Interviewer: What surface does this 71-residue minibinder cover on its target, a HIT domain-containing protein from Legionellales?

Designer: It covers loops near the N-terminus, the start of a helix and the largely hydrophobic C-terminal tail. All structures and effects on binding discussed here are computed, not measured.

Interviewer: The target sequence is: MFSIDERILNSSVFVCESRLSTVLVKNDSRFPWLLLVPRVEGVQEITQLSPKQQLVLMEEIDLFSRVLQACCEPDKLNIGALGNIVSQLHIHIVARFKTDIAWPHSVWQPLADSCSYDLQTLEIFIGRIKEQITCLSRPADLLLFPK

The starting binder is: GLSPKEQRIVKLGKKALKKLKALAKVVREARGDKNPDNLDYNLAYVNFSDEILDKYDEARDALAELFAEMA

Computed backbone of the complex, before any changes:
Amino acid sequence: MFSIDERILNSSVFVCESRLSTVLVKNDSRFPWLLLVPRVEGVQEITQLSPKQQLVLMEEIDLFSRVLQACCEPDKLNIGALGNIVSQLHIHIVARFKTDIAWPHSVWQPLADSCSYDLQTLEIFIGRIKEQITCLSRPADLLLFPK
Amino acid sequence: GLSPKEQRIVKLGKKALKKLKALAKVVREARGDKNPDNLDYNLAYVNFSDEILDKYDEARDALAELFAEMA
């Protein structure tokens, strides 16, 4: 059975299930930030995914990058898979602005304490993400039978 | 009888059902569920092996073809 590490779940909010991944928003209001967690048991690195799984993951990175671009119009995207704290494979897609608190440095360095979203702001942001998913995805990109 | 469009919808529906049953079989096997009558499953908790992806893709392609004909 596949499950997501509690530390990911405790720091993020569910958005949707895509073909291969569970998609979440990291709860840090300083940066618009998606996480993609491939539903593949026991993997910590992209190299442990099959060629087919890697292809699907790259398609999903492209899709959700375009979703975040449409939502936020960032100056740049930062995309990465780190795993130094939580070893379960998860892909970060972070919208970056020249005015954000960490620019031009990465968000994966020690920073001041993170800021959670207030509930209304988070709900609006997730709503915008879901609208862009509807506009940009094909039926083939989303999981047909989520529970 | 059925119109040509209706005949094609029936054919595509039968194909989609066959692919969904094949997906359900591999999902049950992956979950260790031996009850063939249990249709209560959540794909979000299933390990997406190449076999699951293949059967999932086949079912989704068949459904997409059906929905396109129904539009």

How do they meet?

Designer: A loop between the binder's two helices forms backbone hydrogen bonds with target Phe2 and Arg39. The second helix faces target Arg19, Lys52 and the tail. Each variant is compared with the baseline, the best binder so far.

Interviewer: What happens with Leu53Ile and Leu63Asn?

Designer: Predicted affinity is lower, with no reliable binding pose. Binder Leu53 rests against target Leu20, Lys52 and Gln53, while Leu63 grazes the target's tail. Branching near the backbone at 53 or polarity at 63 could be responsible. The start remains the baseline.

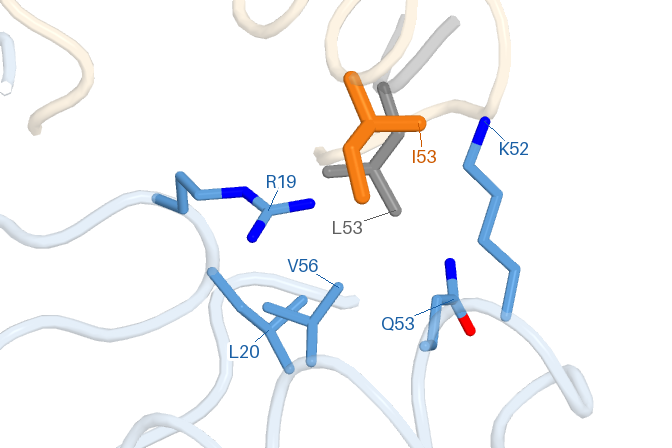
Leu53Ile near target Leu20, Lys52 and Gln53, with the old side chain gray, the new one orange and target residues blue. Only one of the repeated predictions is pictured each time, with dashes for its possible hydrogen bonds; the description keeps to bonds found in a majority of the models.

Interviewer: And Arg31Met with Ser49Gln?

Designer: They bring a large predicted loss. In the baseline, binder Arg31 lies against target Met1, and binder Ser49 just reaches target Gln53. The variant cannot be placed confidently, and these modest contacts don't explain so large an effect.

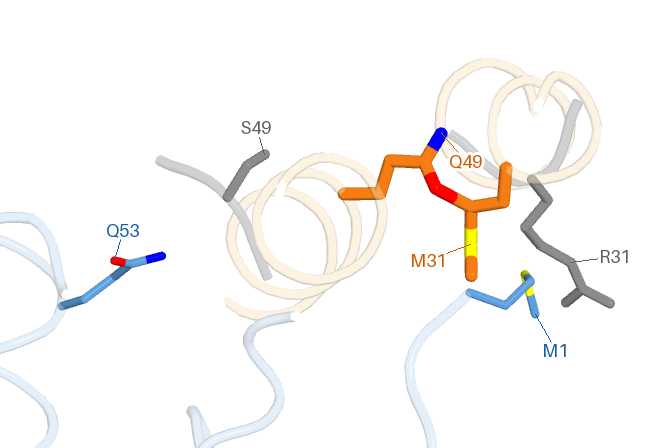
Arg31Met and Ser49Gln overlaid on the earlier pose, beside target Met1 and Gln53.

Interviewer: How about Leu20Phe with Arg60Tyr?

Designer: That is a predicted gain, and both enter the baseline. Binder position 20 moves its contact from target Phe145 to Leu144. Binder Tyr60 removes a positive charge near target Arg19, hydrogen-bonds to the backbone of target Pro139 and lies against Pro139, Ala140 and Leu144. Less repulsion and more nonpolar contact could both help.

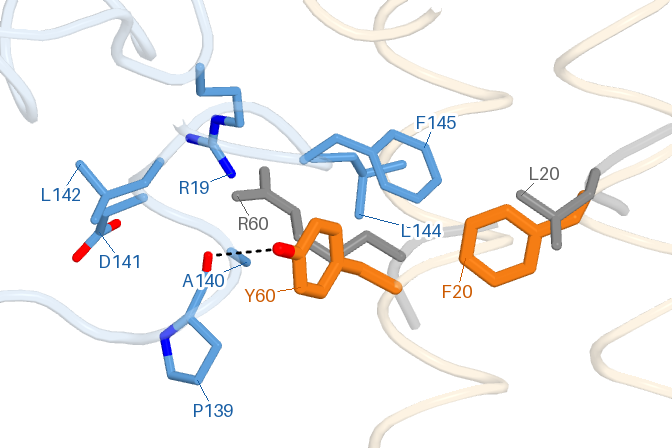
Arg60Tyr and Leu20Phe with target Arg19, Pro139, Ala140, Leu144 and Phe145.

Interviewer: What does Tyr60Arg do alone?

Designer: It lowers predicted affinity. The arginine still touches target Ala140, but gives up target Pro139 and Leu144 and again sits near target Arg19. This isolates a benefit of tyrosine in this setting, so the baseline keeps it.

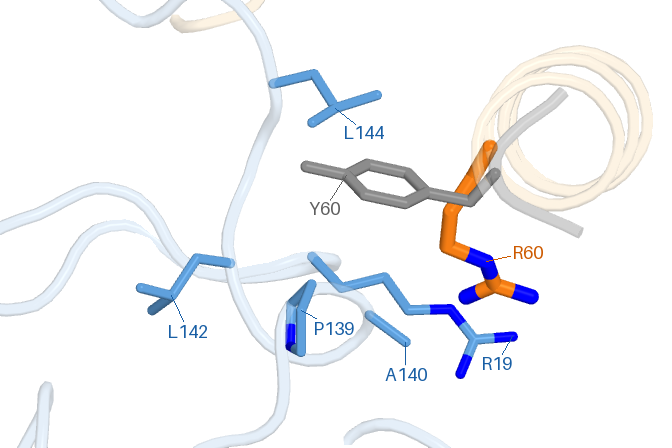
Tyr60Arg among target Arg19, Pro139, Ala140 and Leu144.

Interviewer: What about Tyr41Arg with Leu53Pro?

Designer: The predicted loss is large, and no dependable pose emerges. Binder Tyr41 has no consistent target contact here, whereas Leu53 sits against the target's Lys52 and Gln53. Proline lacks a backbone amide hydrogen and may distort the second helix, though its effect isn't separated from the arginine's.

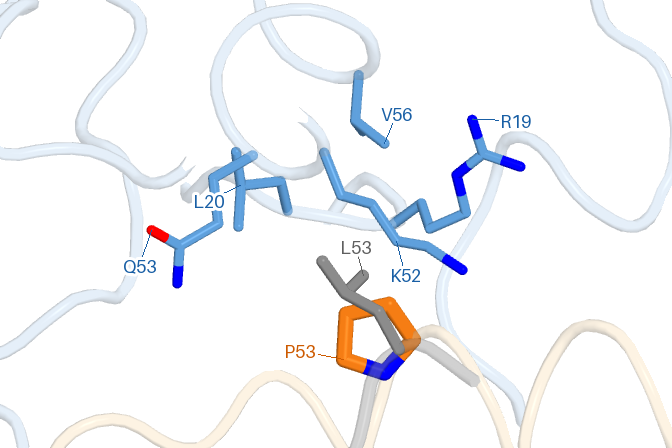
Leu53Pro overlaid on the earlier pose, near target Lys52 and Gln53.

Interviewer: How do Phe48Trp and Tyr56Leu fare?

Designer: Predicted affinity falls sharply, leaving the pose uncertain. Binder Phe48 fits among target Arg19, Arg39 and Leu143, where tryptophan may be too bulky. Binder Tyr56 hydrogen-bonds to the backbone of target Leu142 and Leu144, which a leucine side chain cannot do.

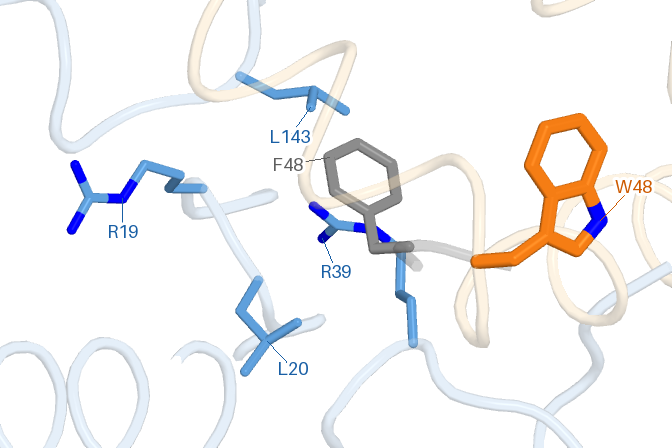
Phe48Trp overlaid on the earlier pose, among target Arg19, Leu20, Arg39 and Leu143.

Interviewer: And Phe20Tyr, Leu23Gly and Asp57Leu together?

Designer: They give a large predicted loss, without a trustworthy pose. Leucine cannot replace binder Asp57's salt bridges to target Arg19 and Lys52. The other two positions lie by target Leu144, where a hydroxyl may fit poorly and glycine may loosen the binder's first helix.

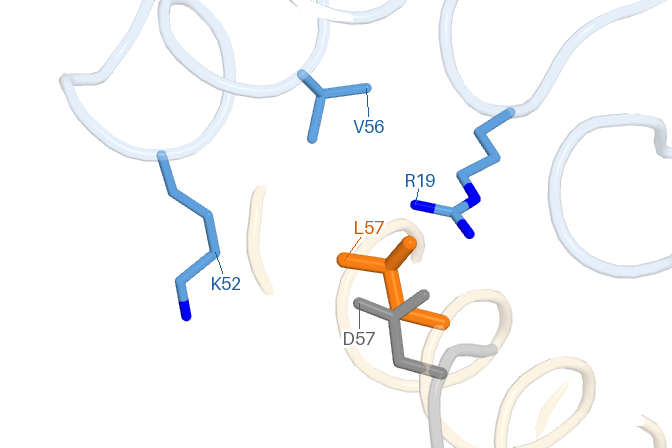
Asp57Leu beside target Arg19, Lys52 and Val56.

Interviewer: What comes of Tyr45Gly?

Designer: A predicted loss. The backbone hydrogen bond to target Phe2 survives, but the ring's contact with target Met1 disappears. The side chain seems useful while it has that methionine to lean on.

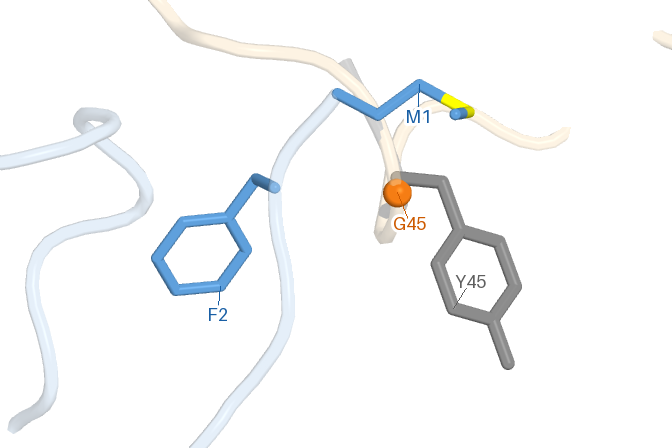
Tyr45Gly beside target Met1 and Phe2.

Interviewer: And Tyr45Glu with Asn47Leu?

Designer: Predicted affinity is much lower, and the binder has no convincing placement. Glutamate puts a charge where the ring meets target Met1. Leucine lacks the amide through which binder Asn47 hydrogen-bonds to the backbone of target Glu41. Either could unsettle the loop.

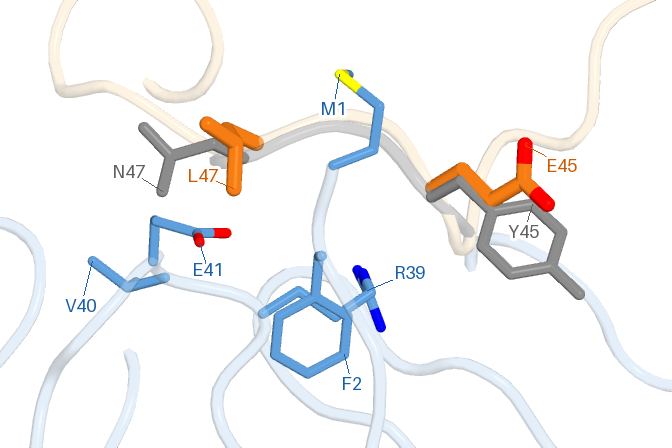
Asn47Leu and Tyr45Glu with target Met1, Phe2 and Glu41.

Interviewer: What about Tyr45Leu with Asp54Thr?

Designer: The pair gives a predicted loss. Leucine preserves the contacts with target Met1 and Phe2, but threonine only brushes target Lys52, where aspartate forms a salt bridge. That missing charge pair is the likelier cause, although it isn't isolated.

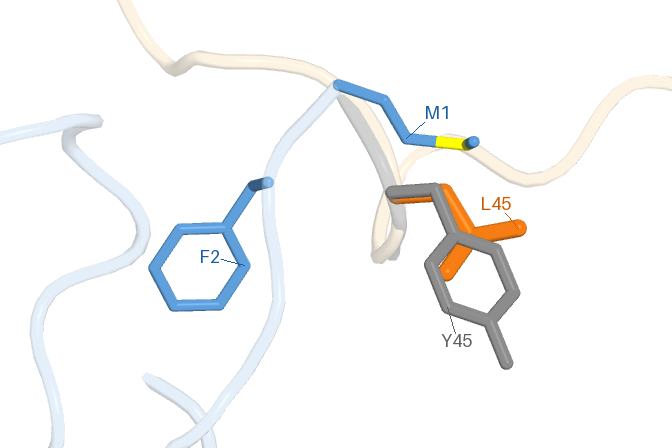
Tyr45Leu next to target Met1 and Phe2.

Interviewer: How do Phe48Thr, Tyr60Arg and Ala64Asp fare?

Designer: Predicted affinity is higher, and all three join the baseline. The pose shifts. Binder Thr48 keeps the backbone bonds to target Arg39 and Gln53, adds a side-chain hydrogen bond to that arginine and touches target Leu20. Binder Arg60 forms a salt bridge with target Asp141, and binder Asp64 pairs with target Arg138, where alanine has no lasting contact.

The new charge pairs may explain why arginine is now tolerated at 60, despite nearby target Arg19 and Arg138, but no substitution can take sole credit. Elsewhere, binder Tyr41 reaches target Leu144, and binder Tyr45 leaves target Met1.

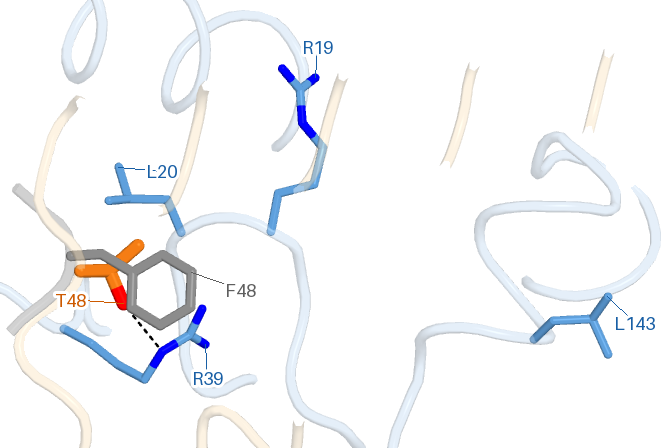
Phe48Thr among target Arg19, Leu20, Arg39 and Leu143.

Interviewer: What happens with Tyr41Ile and Tyr45Gly?

Designer: There is a predicted gain, and both carry forward. Binder Ile41 stays against target Leu144, though tyrosine's hydrogen bond to the backbone of target Leu143 goes. Binder Gly45 keeps its backbone bond to target Phe2. Glycine may be affordable now because the contact with target Met1 is already gone. Binder Leu43 and Ala59 also gain contacts with the target's tail.

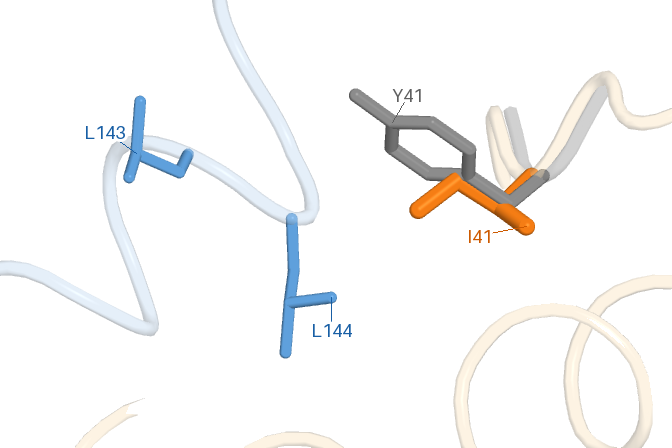
Tyr41Ile beside target Leu143 and Leu144.

Interviewer: And Tyr56Glu by itself?

Designer: It raises predicted affinity and enters the baseline. Glutamate stays against target Arg19 and Phe145, trading tyrosine's contacts with target Asp141 and Leu144 for a salt bridge to that arginine. The backbone of binder Leu53 also gains a hydrogen bond to target Arg19. Engaging this positive residue apparently outweighs the losses, including binder Asp61's salt bridge to target Arg138.

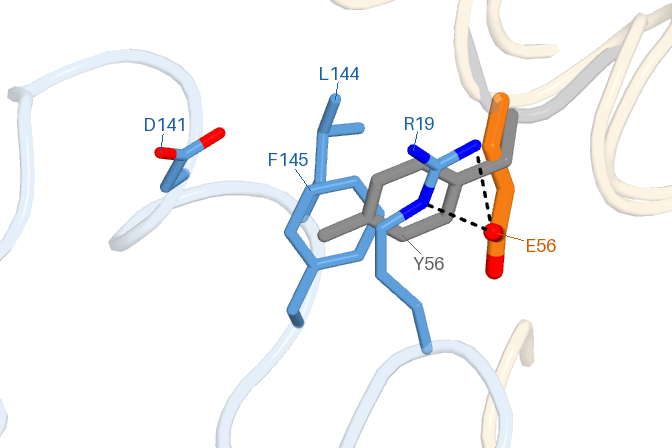
Tyr56Glu with target Arg19, Asp141, Leu144 and Phe145.

Interviewer: What do Glu56Lys and Asp64Glu do?

Designer: They cause a large predicted loss, with no reliable pose. Lysine reverses the charge facing target Arg19, probably turning attraction into repulsion. Glutamate retains the charge that pairs with target Arg138, but its extra length could also matter.

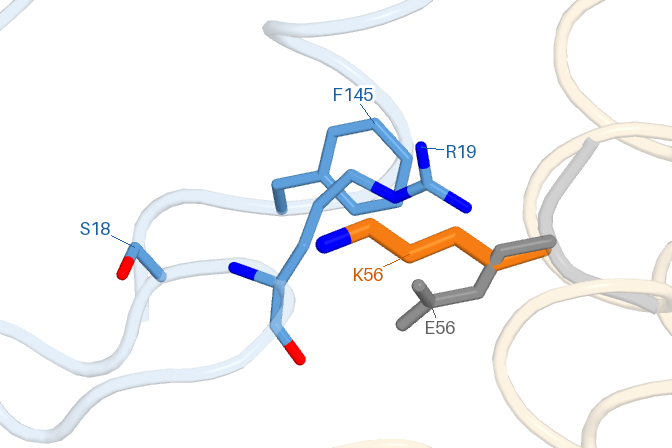
Glu56Lys overlaid on the earlier pose, near target Ser18, Arg19 and Phe145.

Interviewer: How about Ile41Pro with Thr48Val?

Designer: Predicted affinity drops a long way. Proline hardly reaches target Leu144 and loses target Lys147. Valine resembles threonine in shape and keeps the backbone bonds, but has no hydroxyl to bond with target Arg39. Both the thinner packing and the missing hydrogen bond may contribute.

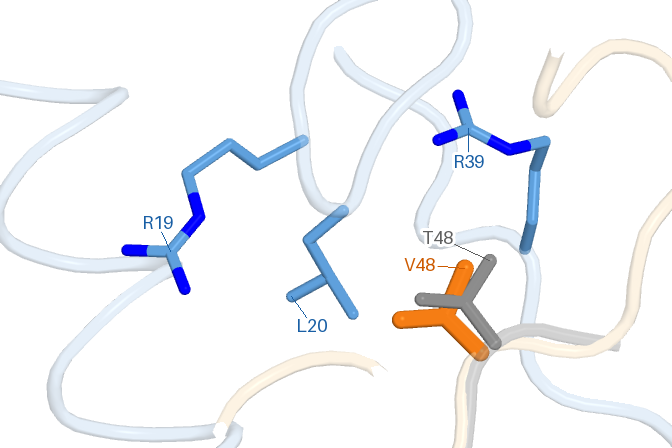
Thr48Val beside target Arg19, Leu20 and Arg39.

Interviewer: And Ala30Tyr, Asp57Tyr and Phe67Arg?

Designer: That combination is a large predicted loss. Binder Tyr57 forfeits the salt bridges to target Arg19 and Lys52. Binder Phe67 covers target Pro139, Ala140 and Leu143, whereas arginine retains only the proline. Binder Tyr30 adds just glancing contacts, probably too little to compensate.

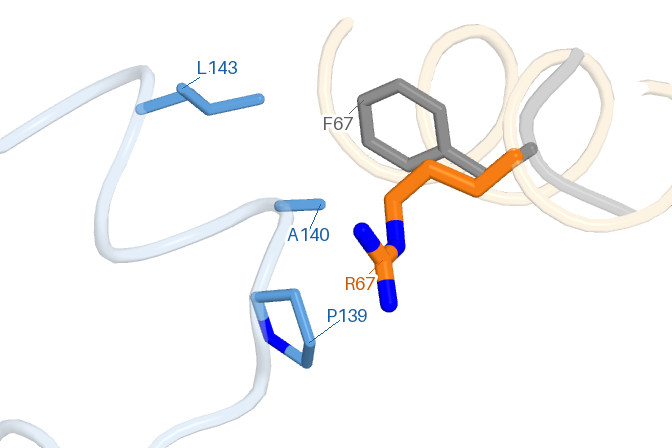
Phe67Arg near target Pro139, Ala140 and Leu143.

Interviewer: What about Asn47Asp, Thr48Ile and Glu56Tyr?

Designer: Predicted affinity is far lower. Binder Asp47 keeps the contacts with target Glu41, although it brings like charges together. Binder Ile48 loses the side-chain hydrogen bond to target Arg39, and binder Tyr56 loses the salt bridge to target Arg19. The earlier single substitution at 56 suggests that tyrosine accounts for part of the loss.

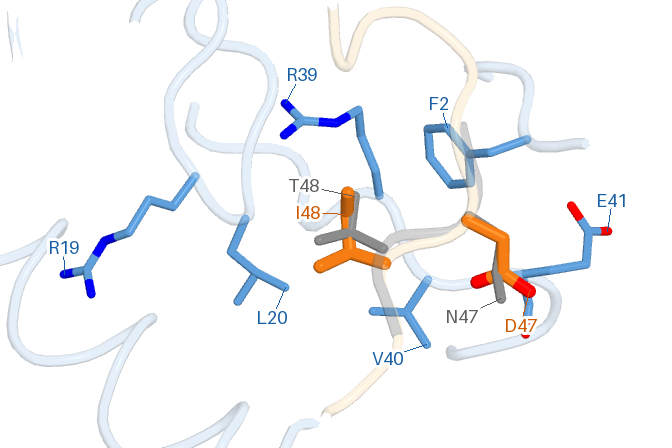
Thr48Ile and Asn47Asp with target Arg19, Leu20, Arg39 and Glu41.

Interviewer: Which design is best overall?

Designer: The baseline reached with Tyr56Glu, whose predicted affinity is far higher than the start's. It carries Leu20Phe, Tyr41Ile, Tyr45Gly, Phe48Thr, Tyr56Glu and Ala64Asp, with the original arginine back at 60.

Its sequence is: GLSPKEQRIVKLGKKALKKFKALAKVVREARGDKNPDNLDINLAGVNTSDEILDKEDEARDALDELFAEMA

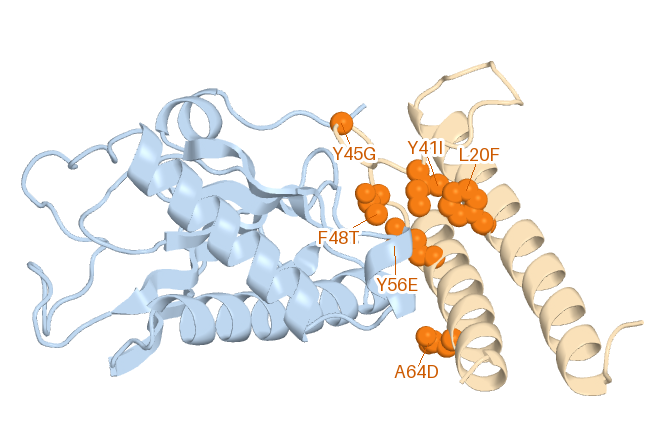
The whole final complex, with the target pale blue, the binder pale orange and side chains that differ from the start as orange spheres.

Interviewer: So what does this target want from a binder?

Designer: The predictions favor an acidic face on the second helix: binder Asp54 toward target Lys52, Glu56 toward target Arg19, Asp57 toward both, and Asp64 toward target Arg138. Of these, only Glu56 is supported by an isolated substitution. Binder position 60 depends on context, with tyrosine preferred in the earlier pose and arginine pairing with target Asp141 in the later one.

In the binder's loop, they favor backbone hydrogen bonds to target Phe2 and Arg39, with small polar side chains at Asn47 and Thr48. Glycine seems to suit position 45 once target Met1 is out of reach. Hydrophobic residues complete the interface: binder Leu53 lies along the target helix bearing Lys52, while binder Phe20, Ile41, Leu63 and Phe67 cover the target's tail.

The predictions argue against removing or reversing the acidic charges, proline at binder position 41 or 53, replacing Thr48 with a nonpolar residue, and polar side chains at 63 or 67. Most of these cautions come from combined substitutions, so each one's share of the predicted loss remains uncertain.